Designing an antibody Fv against UPF0235 protein SAMN05444272_3700

The target, UPF0235 protein SAMN05444272_3700: MSGAAKPWRLSGDDILIDVRLTPKAAKDGVDGLEILSDGRPVLKARVRAVPEKGAANKALTQLMAKTLGLPKSAVALDSGSTSRLKTLRIANPDADTQAQLDALCAEPSS

The starting Fv, with VH and VL each numbered sequentially: VH: QVQLKESGPGLVAPSQSLSITCTVSGFSLTDYNIHWVRQPPGKGLEWLGIIFKIGVPVYDSALMSRLSISKDNSKSQVFLKMNSLQSTDTAMYYCASYDAESKIGLQYWGQGTLVTVSA VL: DVLMTQTPLSLPVSLGDQASISCRSSQILLFSNSNTRLEWYLQKPGQSPKLLIYKVSNRYSGVPDRFSGSGSGTDFTLKISGVEAEDLGVYYCFQATQIPRTFGGGTQLEIK

Computed backbone of the complex, before any changes:
């Protein structure tokens, strides 16, 4: 049995997480795991912010920080500034960060 | 003036479910993580799980199929549910608070509530 | 899961003695290179546990300076200089560095 697909990984002292962002949504929210058609796992997220001048990127990093109970400065965009597929960097994560990510990224049971 | 207080059923029959309520005061559940810990009579402390301030629960791996932790921030209440009780689930059950930002540890504990699983 | 092993299980002392309690983890208690959340708790008879030490060596507010924690990696120690009657009870180490979080088995500090 293979391990569960997960959209995040350790990178040195940090965590990297792959996110599919939907801007201009009715509500900000983290929607759980999605497996893309090429097999890559991502965390789905929605923000109200428009996808202009970095507004959606900023809203996403703030949403992730709030969701994980972290300071805003702990979450930054690593790549994908003009793409809906983004990688976020989470600085100085701890076991609570990892456990919350595992719960948010868990596939629905059976 | 921080307080946590557990309220549970006392005596429960085997194979039934346990429900315990932890009522908190002196802080907001939106600022603190709440842990559940149990202690069988005459034995050591056993960590059961946590509900993070954002409402996400995480459980001990051996117990996760039987545990459910949830909360109601507006009522200042955290709920522990455990299914399929066995006599080995007899224990004092505690809730305890942990400030996620300060990372100091389990600063405040309830007095505990004894749950006895007996035919 | 991280197994926490405390020794001794029982530690008889005379009042005024120094006591030393060992806690060993089955794996190194680091997450991403810097985060060791190793804590010590005292449970007196009939009471809830009380936090003594957090992050290996920091005394919690109100804890007397006769309590000190030390250690790194897999080996951690709680020392009590000049044991007083109020110090008697069961001591637990607890790791909050990894999930699931785990307690040691406890060390009962008691009078000879």
């Amino acid at each position: 049995m293979s391990g569960a697909a997960k959209p995040w990984r350790l990178s040195g002292d940090d965590i990297l997480i792959d996110v599919r962002l939907t801007p201009k949504a009715a509500k900000d929210g983290v929607d759980g795991l999605e497996i893309l058609s090429d097999g890559r796992p991502v965390l789905k997220a929605r923000v109200r912010a428009v996808p202009e001048k970095g507004a959606a990127n900023k809203a996403l990093t703030q949403l992730m920080a709030k969701t994980l109970g972290l300071p805003k400065s702990a979450v930054a965009l690593d790549s994908g500034s003009t793409s809906r597929l983004k990688t976020l960097r989470i600085a100085n994560p701890d076991a609570d960060t990892q456990a919350q990510l595992d719960a948010l990224c868990a596939e629905p049971s059976s | 003036q921080v307080q946590l207080k557990e309220s549970g059923p006392g005596l429960v029959a085997p194979s039934q479910s346990l429900s315990i309520t932890c009522t908190v005061s002196g802080f907001s559940l939106t600022d603190y993580n709440i842990h559940w810990v149990r202690q069988p009579p005459g034995k050591g402390l056993e960590w059961l799980g946590i509900i993070f301030k954002i409402g996400v629960p995480v459980y001990d791996s051996a117990l996760m199929s039987r545990l459910s932790i949830s909360k109601d921030n507006s009522k200042s209440q955290v709920f522990l549910k455990m299914n399929s009780l066995q006599s080995t689930d007899t224990a004092m059950y505690y809730c305890a608070s942990y400030d996620a930002e300060s990372k100091i540890g389990l600063q405040y504990w309830g007095q505990g509530t004894l749950v006895t699983v007996s035919a | 899961d991280v197994l926490m092993t405390q020794t001794p299980l029982s530690l008889p002392v005379s009042l005024g003695d120094q006591a030393s309690i060992s806690c060993r983890s089955s794996q190194i208690l680091l997450f991403s290179n810097s985060n060791t959340r190793l804590e010590w708790y005292l449970q007196k008879p009939g009471q809830s546990p009380k936090l003594l030490i957090y992050k290996v060596s920091n005394r919690y507010s109100g804890v007397p300076d006769r309590f000190s924690g030390s250690g790194s990696g897999t080996d951690f120690t709680l020392k009590i200089s000049g044991v007083e009657a109020e110090d008697l009870g069961v001591y637990y180490c607890f790791q909050a560095t990894q999930i699931p979080r785990t307690f040691g088995g406890g060390t009962q500090l008691e009078i000879k």

Every structure and binding outcome described here was computed, not measured in an experiment.

Trial 1. The predicted affinity conferred by VL S32L exceeded that of the starting sequence. The serine, in CDR-L1, had hydrogen-bonded to the backbone of target D13, whereas leucine packed against target L10 on a strand. Elsewhere, VH K53 gained a hydrogen bond to the backbone of target K66, and VL S34 settled against target D94. Pairing two nonpolar side chains, together with these adjustments, plausibly outweighed the lost bond. This variant became the parent sequence.

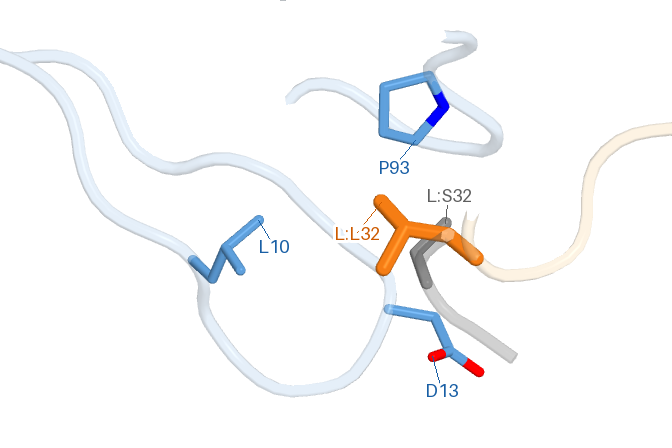
VL S32L near target L10, D13 and P93, with the old side chain in gray, the new one in orange and target residues in blue. Here and below, any dashes link polar atoms that lie close in one sampled model; the text goes by what most predictions agree on, which may be fewer bonds.

Trial 2. With VH Y98R+K103Q, the Fv was predicted to bind far worse than the parent sequence. In CDR-H3, Y98 had only grazed target D96, but K103 had formed a salt bridge with target D94. The variant could not be placed reliably on the target. Neutral glutamine cannot keep that charge pairing, a likely cost, although the arginine may also have been responsible. Both substitutions were dropped.

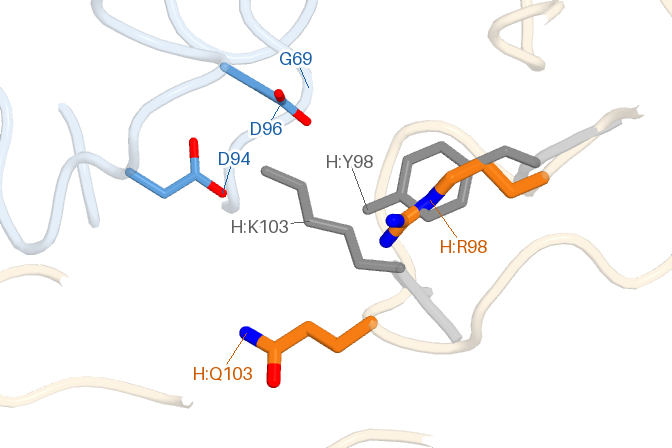
VH Y98R+K103Q overlaid on the parent's pose, with target G69, D94 and D96.

Trial 3. Once VH F52L+VL F31H was introduced, the modelled grip was far looser, with no dependable binding geometry. VH F52, in CDR-H2, had rested on target D96 and Q100, while VL F31, in CDR-L1, had covered target P93, D94, A95 and Q98. Leucine lacks a flat ring, and histidine is smaller and more polar than phenylalanine, so either could have weakened the packing. The parent sequence was kept.

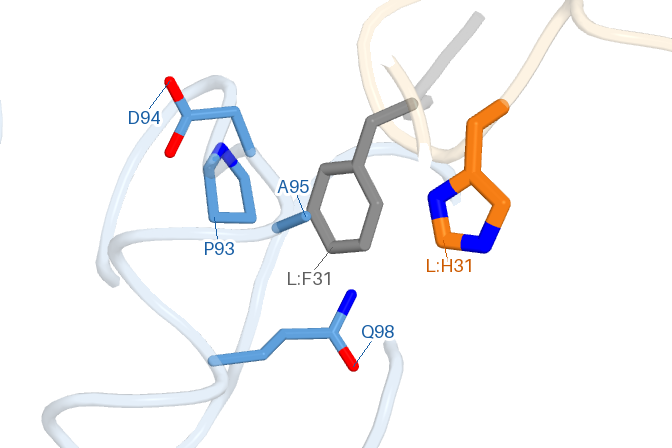
VL F31H beside target P93, D94, A95 and Q98.

Trial 4. The VH K53E+K103L mutant was predicted to be strongly affinity-reducing. K53, in CDR-H2, had donated a hydrogen bond to the backbone of target K66, and K103 had paired with target D94. Neither replacement could play the same role, and no convincing complex emerged. The shared loss of K103 here and in trial 2 suggested that its salt bridge mattered, without isolating it. The pair was discarded.

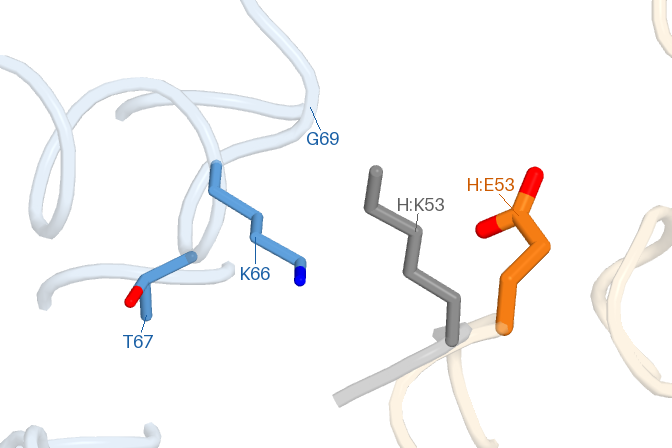
VH K53E beside target K66, T67 and G69.

Trial 5. For VL S34N+R37H, the computed call was far worse. In CDR-L1, S34 had lain against target D94, and R37 had formed salt bridges with both target D94 and D96. The variant's position on the target was uncertain. Histidine is shorter than arginine and mostly uncharged at neutral pH, so it probably could not hold both aspartates, though the bulkier asparagine may have contributed. The parent sequence stood.

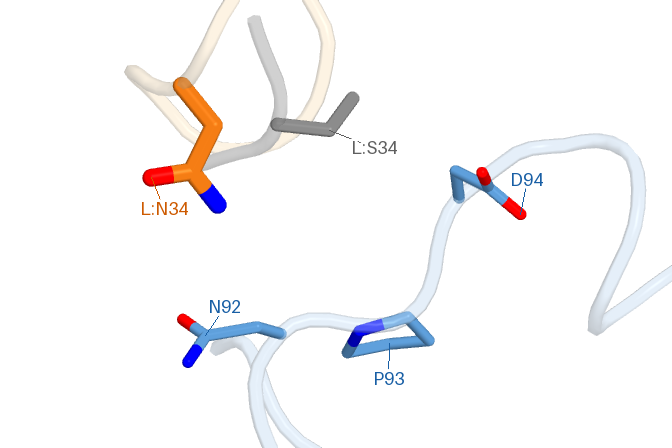
VL S34N overlaid on the parent's pose, with target N92, P93 and D94.

Trial 6. The predicted affinity conferred by VL L32E fell far below that of the parent sequence. Leucine had packed on target L10, and with glutamate no trustworthy arrangement was found. As a lone substitution, this pointed directly at VL position 32. A carboxylate was presumably unwelcome beside a nonpolar side chain and close to the like charge of target D13. Leucine stayed.

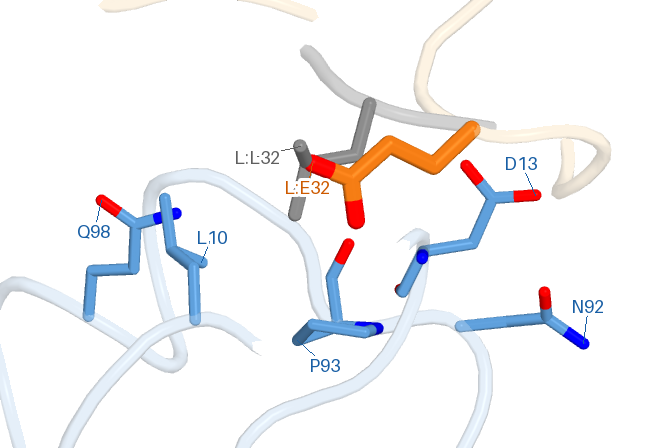
VL L32E among target L10, D13, N92, P93 and Q98.

Trial 7. With VH F52Y+VL N33S, the Fv was expected to bind better. Tyrosine preserved the ring's packing on target D96 and Q100, also touched A99 on the same helix, and added a hydrogen bond to D96. In CDR-L1, serine lay against target D13 just as asparagine had. The tyrosine hydroxyl offered the more visible explanation, but the two effects were not separated. Both substitutions entered the parent sequence.

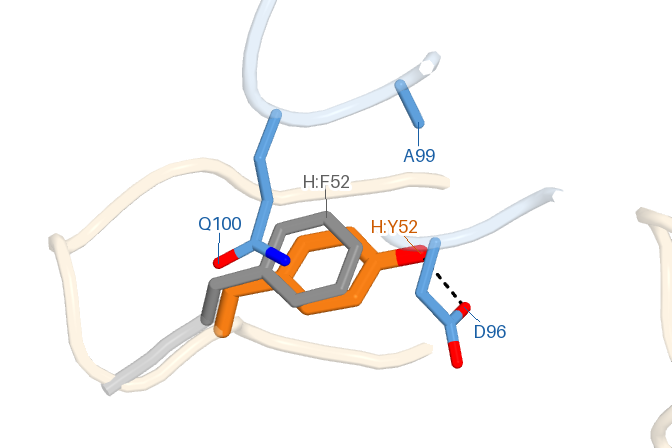
VH F52Y beside target D96, A99 and Q100.

Trial 8. Once VH Y52N+E101I was made, the Fv was predicted to hold the target far more loosely, and its placement became unreliable. Y52 had supplied both packing and a hydrogen bond, whereas E101, in CDR-H3, had only brushed target G69, L70 and P71. Asparagine can form hydrogen bonds but lacks tyrosine's reach and broad face, making it the likelier culprit. Neither substitution was retained.

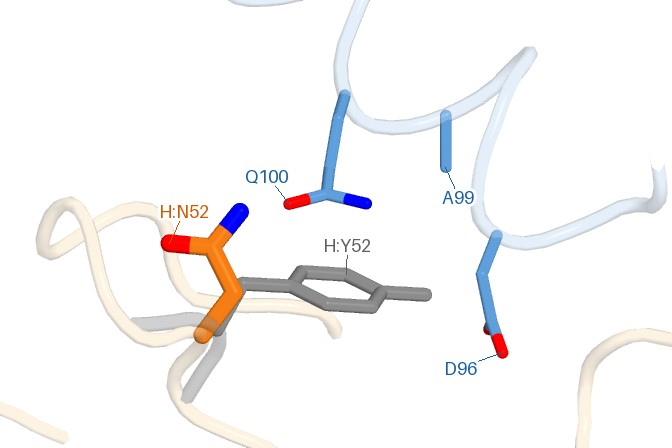
VH Y52N overlaid on the parent's pose, with target D96, A99 and Q100.

Trial 9. The VH V56L mutant was classed by the prediction as strongly affinity-reducing. Valine, in CDR-H2, had packed on target A103, and the slightly larger leucine did the same. The contacts did not explain the decline, and the parent sequence kept its valine.

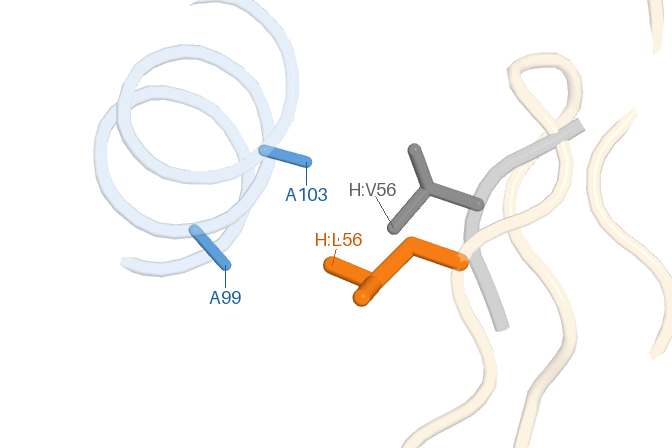
VH V56L beside target A99 and A103.

Trial 10. For VH Y52E+VL R37G+VL I99E, the predicted verdict was far worse, with no credible bound arrangement. VH Y52 had engaged target D96, A99 and Q100, VL R37 had bridged target D94 and D96, and VL I99, in CDR-L3, had packed on target A95. Removing a positive charge and adding two negative ones around this acidic patch probably caused repulsion on top of the lost contacts. All three were rejected.

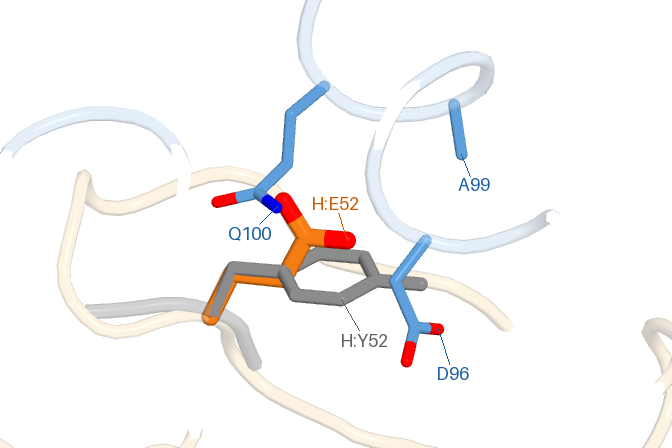
VH Y52E overlaid on the parent's pose, with target D96, A99 and Q100.

Trial 11. The computed affinity conferred by VH V56I+A100R trailed that of the parent sequence. Isoleucine packed on target L104 instead of A103. In CDR-H3, alanine had scarcely reached target G69, whereas arginine formed salt bridges with target D94 and D96 and hydrogen bonds to target T97 and the backbone of L68 and G69. However, VH Y52 lost target A99, VH I54 lost target Q100, and VH K53 lost its bond to target K66. The new contacts apparently came at the expense of the CDR-H2 fit, so the pair was set aside.

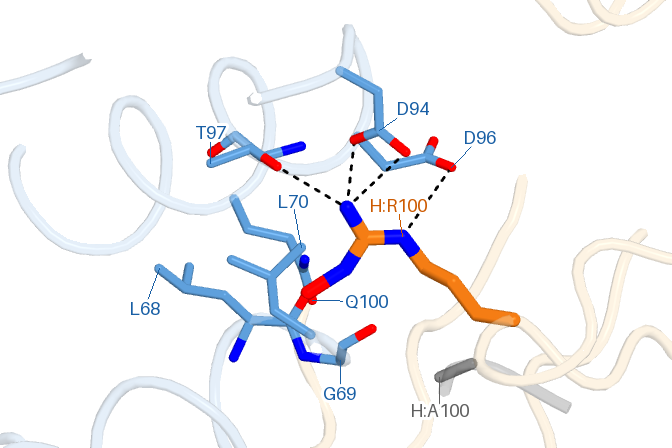
VH A100R among target L68, G69, L70, D94, D96, T97 and Q100.

Trial 12. With VL F31Y+I99L+R101K, the Fv was predicted to bind better. Tyrosine kept the ring on target P93, D94, A95 and Q98 while adding a hydrogen bond to Q98. In CDR-L3, leucine still packed on target A95, and lysine preserved the salt bridge to target D96. As in trial 7, a ring had gained a polar bond without surrendering its packing, a plausible but unisolated source of the gain. All three joined the parent sequence.

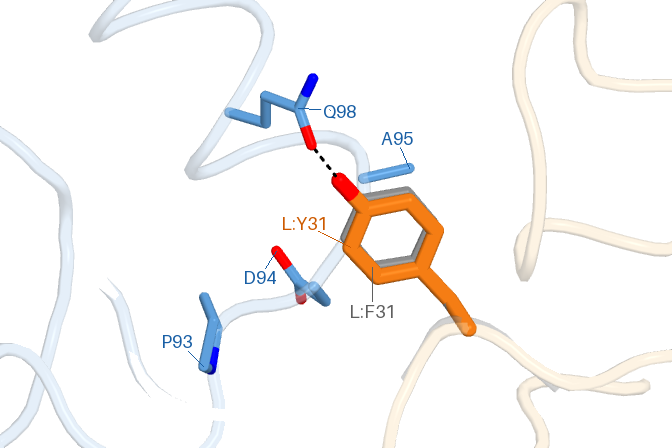
VL F31Y beside target P93, D94, A95 and Q98.

Trial 13. Once VH K53L+VL S34A was introduced, the modelled grip tightened. Leucine gave up the hydrogen bond to the backbone of target K66 and only skimmed target K66, T67, G69 and Q100. Alanine packed on target D94 as serine had. Meanwhile VH D31, in CDR-H1, gained a salt bridge with target K66, perhaps because a nearby positive charge had gone. Glutamate would also have removed that charge in trial 4, but there VH K103 had been lost too. Both substitutions were carried forward.

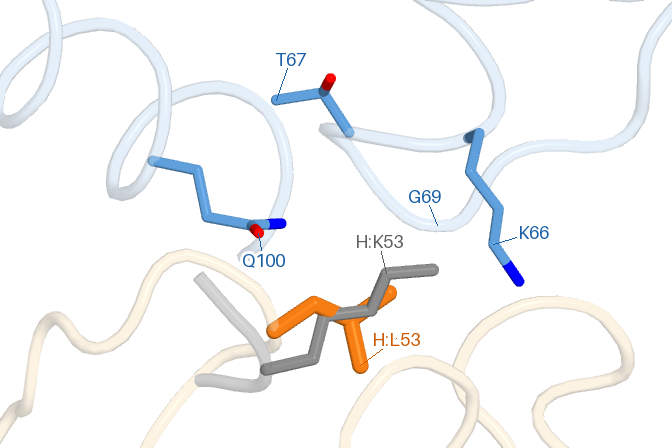
VH K53L beside target K66, T67, G69 and Q100.

Trial 14. The VH V56L+Y98T mutant was predicted to be roughly affinity-neutral. Leucine extended its packing from target A103 to A99 and Q100, while VH Y52 lost A99. Neither residue at VH position 98 made a persistent contact, and VH E101 gained a backbone-to-backbone hydrogen bond with target G69. Gains and losses seemed to cancel, and the contrast with trial 9 suggested that the effect of V56L depended on the surrounding sequence. The parent sequence was unchanged.

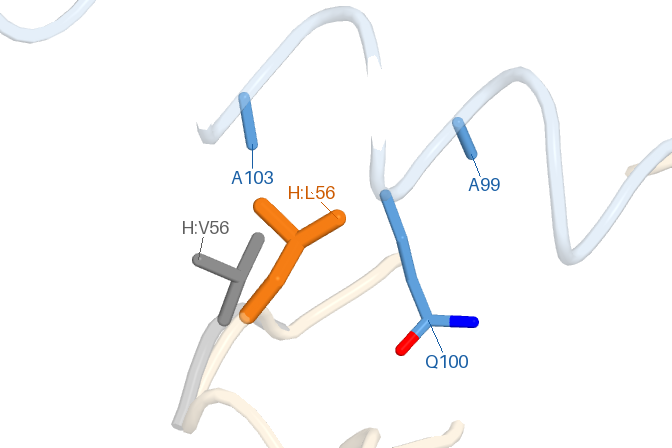
VH V56L beside target A99, Q100 and A103.

Trial 15. For VL L32M+S33K+L99R, the computed call was far worse. Leucine 32 had by now been resting on target D13, and methionine also reached target L10 and P93. Lysine lost the serine's contact with D13. Arginine left target A95 to pack on A99 and form a salt bridge with D102. VL N35 gained a hydrogen bond to the backbone of target P93, but VL Y31 lost its packing on target Q98, and VL A34 lost target D94. The longer side chains may have unsettled CDR-L1, and none was kept.

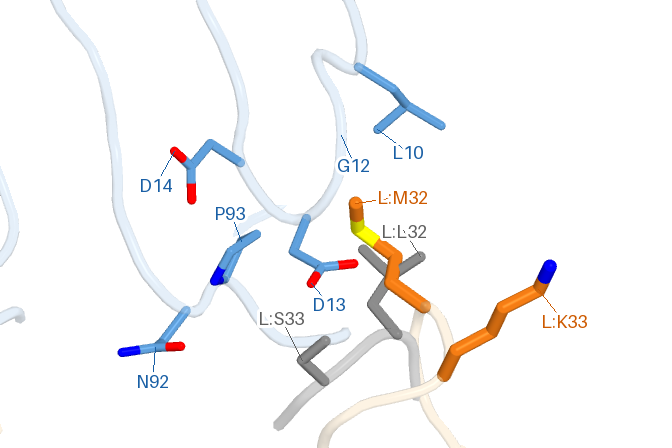
VL L32M+S33K near target L10, G12, D13, D14, N92 and P93.

Trial 16. The predicted affinity conferred by VH N33W+V56L+Y98T about equalled that of the parent sequence. In CDR-H1, tryptophan packed on target D96, where asparagine had made no lasting contact. Leucine again covered target A99, Q100 and A103, VH Y52 again lost A99, and threonine stayed clear of the target. Set beside trial 14, the extra ring brought no evident benefit. The parent sequence stayed.

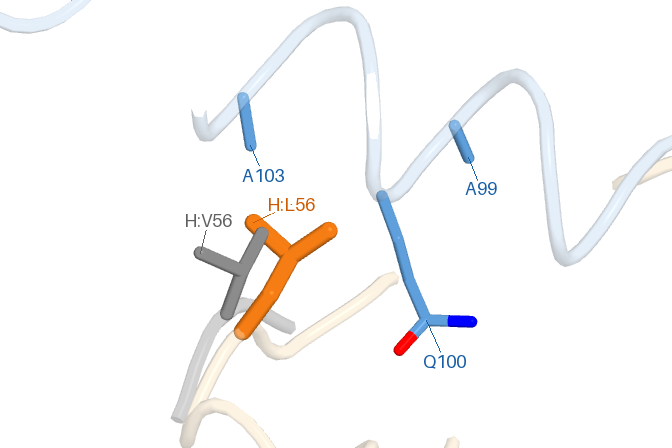
VH V56L with target A99, Q100 and A103.

The best design overall came from trial 13 and carried VH F52Y+K53L and VL F31Y+S32L+N33S+S34A+I99L+R101K. It was predicted to bind far better than the starting Fv, through a confidently modelled interface.

The final sequence: VH: QVQLKESGPGLVAPSQSLSITCTVSGFSLTDYNIHWVRQPPGKGLEWLGIIYLIGVPVYDSALMSRLSISKDNSKSQVFLKMNSLQSTDTAMYYCASYDAESKIGLQYWGQGTLVTVSA VL: DVLMTQTPLSLPVSLGDQASISCRSSQILLYLSANTRLEWYLQKPGQSPKLLIYKVSNRYSGVPDRFSGSGSGTDFTLKISGVEAEDLGVYYCFQATQLPKTFGGGTQLEIK

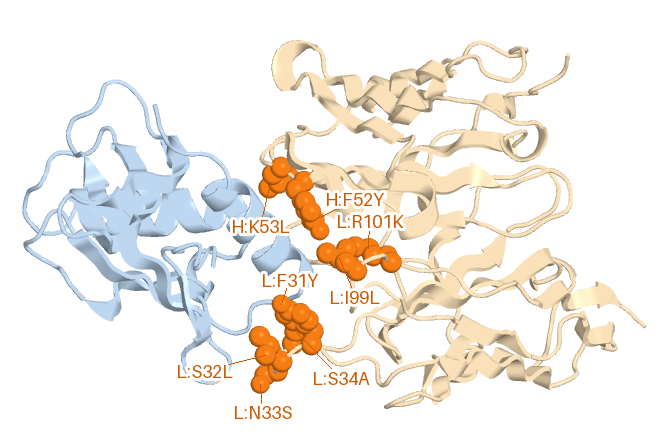
The final complex, with the target in pale blue, the Fv in pale orange and the side chains that differ from the start as orange spheres.

The predictions favored an interface centered on target D94 and D96, where a loop entered a helix. VH K103, VL R37 and VL K101 supplied the positive charges, with arginine also serving at VL 101. Tyrosines at VH 52 and VL 31 packed on either side and hydrogen-bonded to target D96 and Q98, respectively. Nonpolar VL L99, VH I54 and VH V56 covered target A95, Q100, A103 and L104. At the edges, the predictions favored leucine at VL 32, small residues at VL 33 and 34, and uncharged leucine at VH 53, with VH D31 pairing with target K66.

The predictions disfavored an acid at VL 32, as well as combinations that shrank either aromatic ring, removed VH K103 or VL R37, or placed acids near the target's aspartates. Enlarging VH V56 never accompanied a gain, and neither did adding arginines, even when they formed new salt bridges. Most of these preferences came from combined substitutions, so individual contributions remained inferred. On the whole, the predictions favored modest changes that preserved the central charge pairs and ring packing.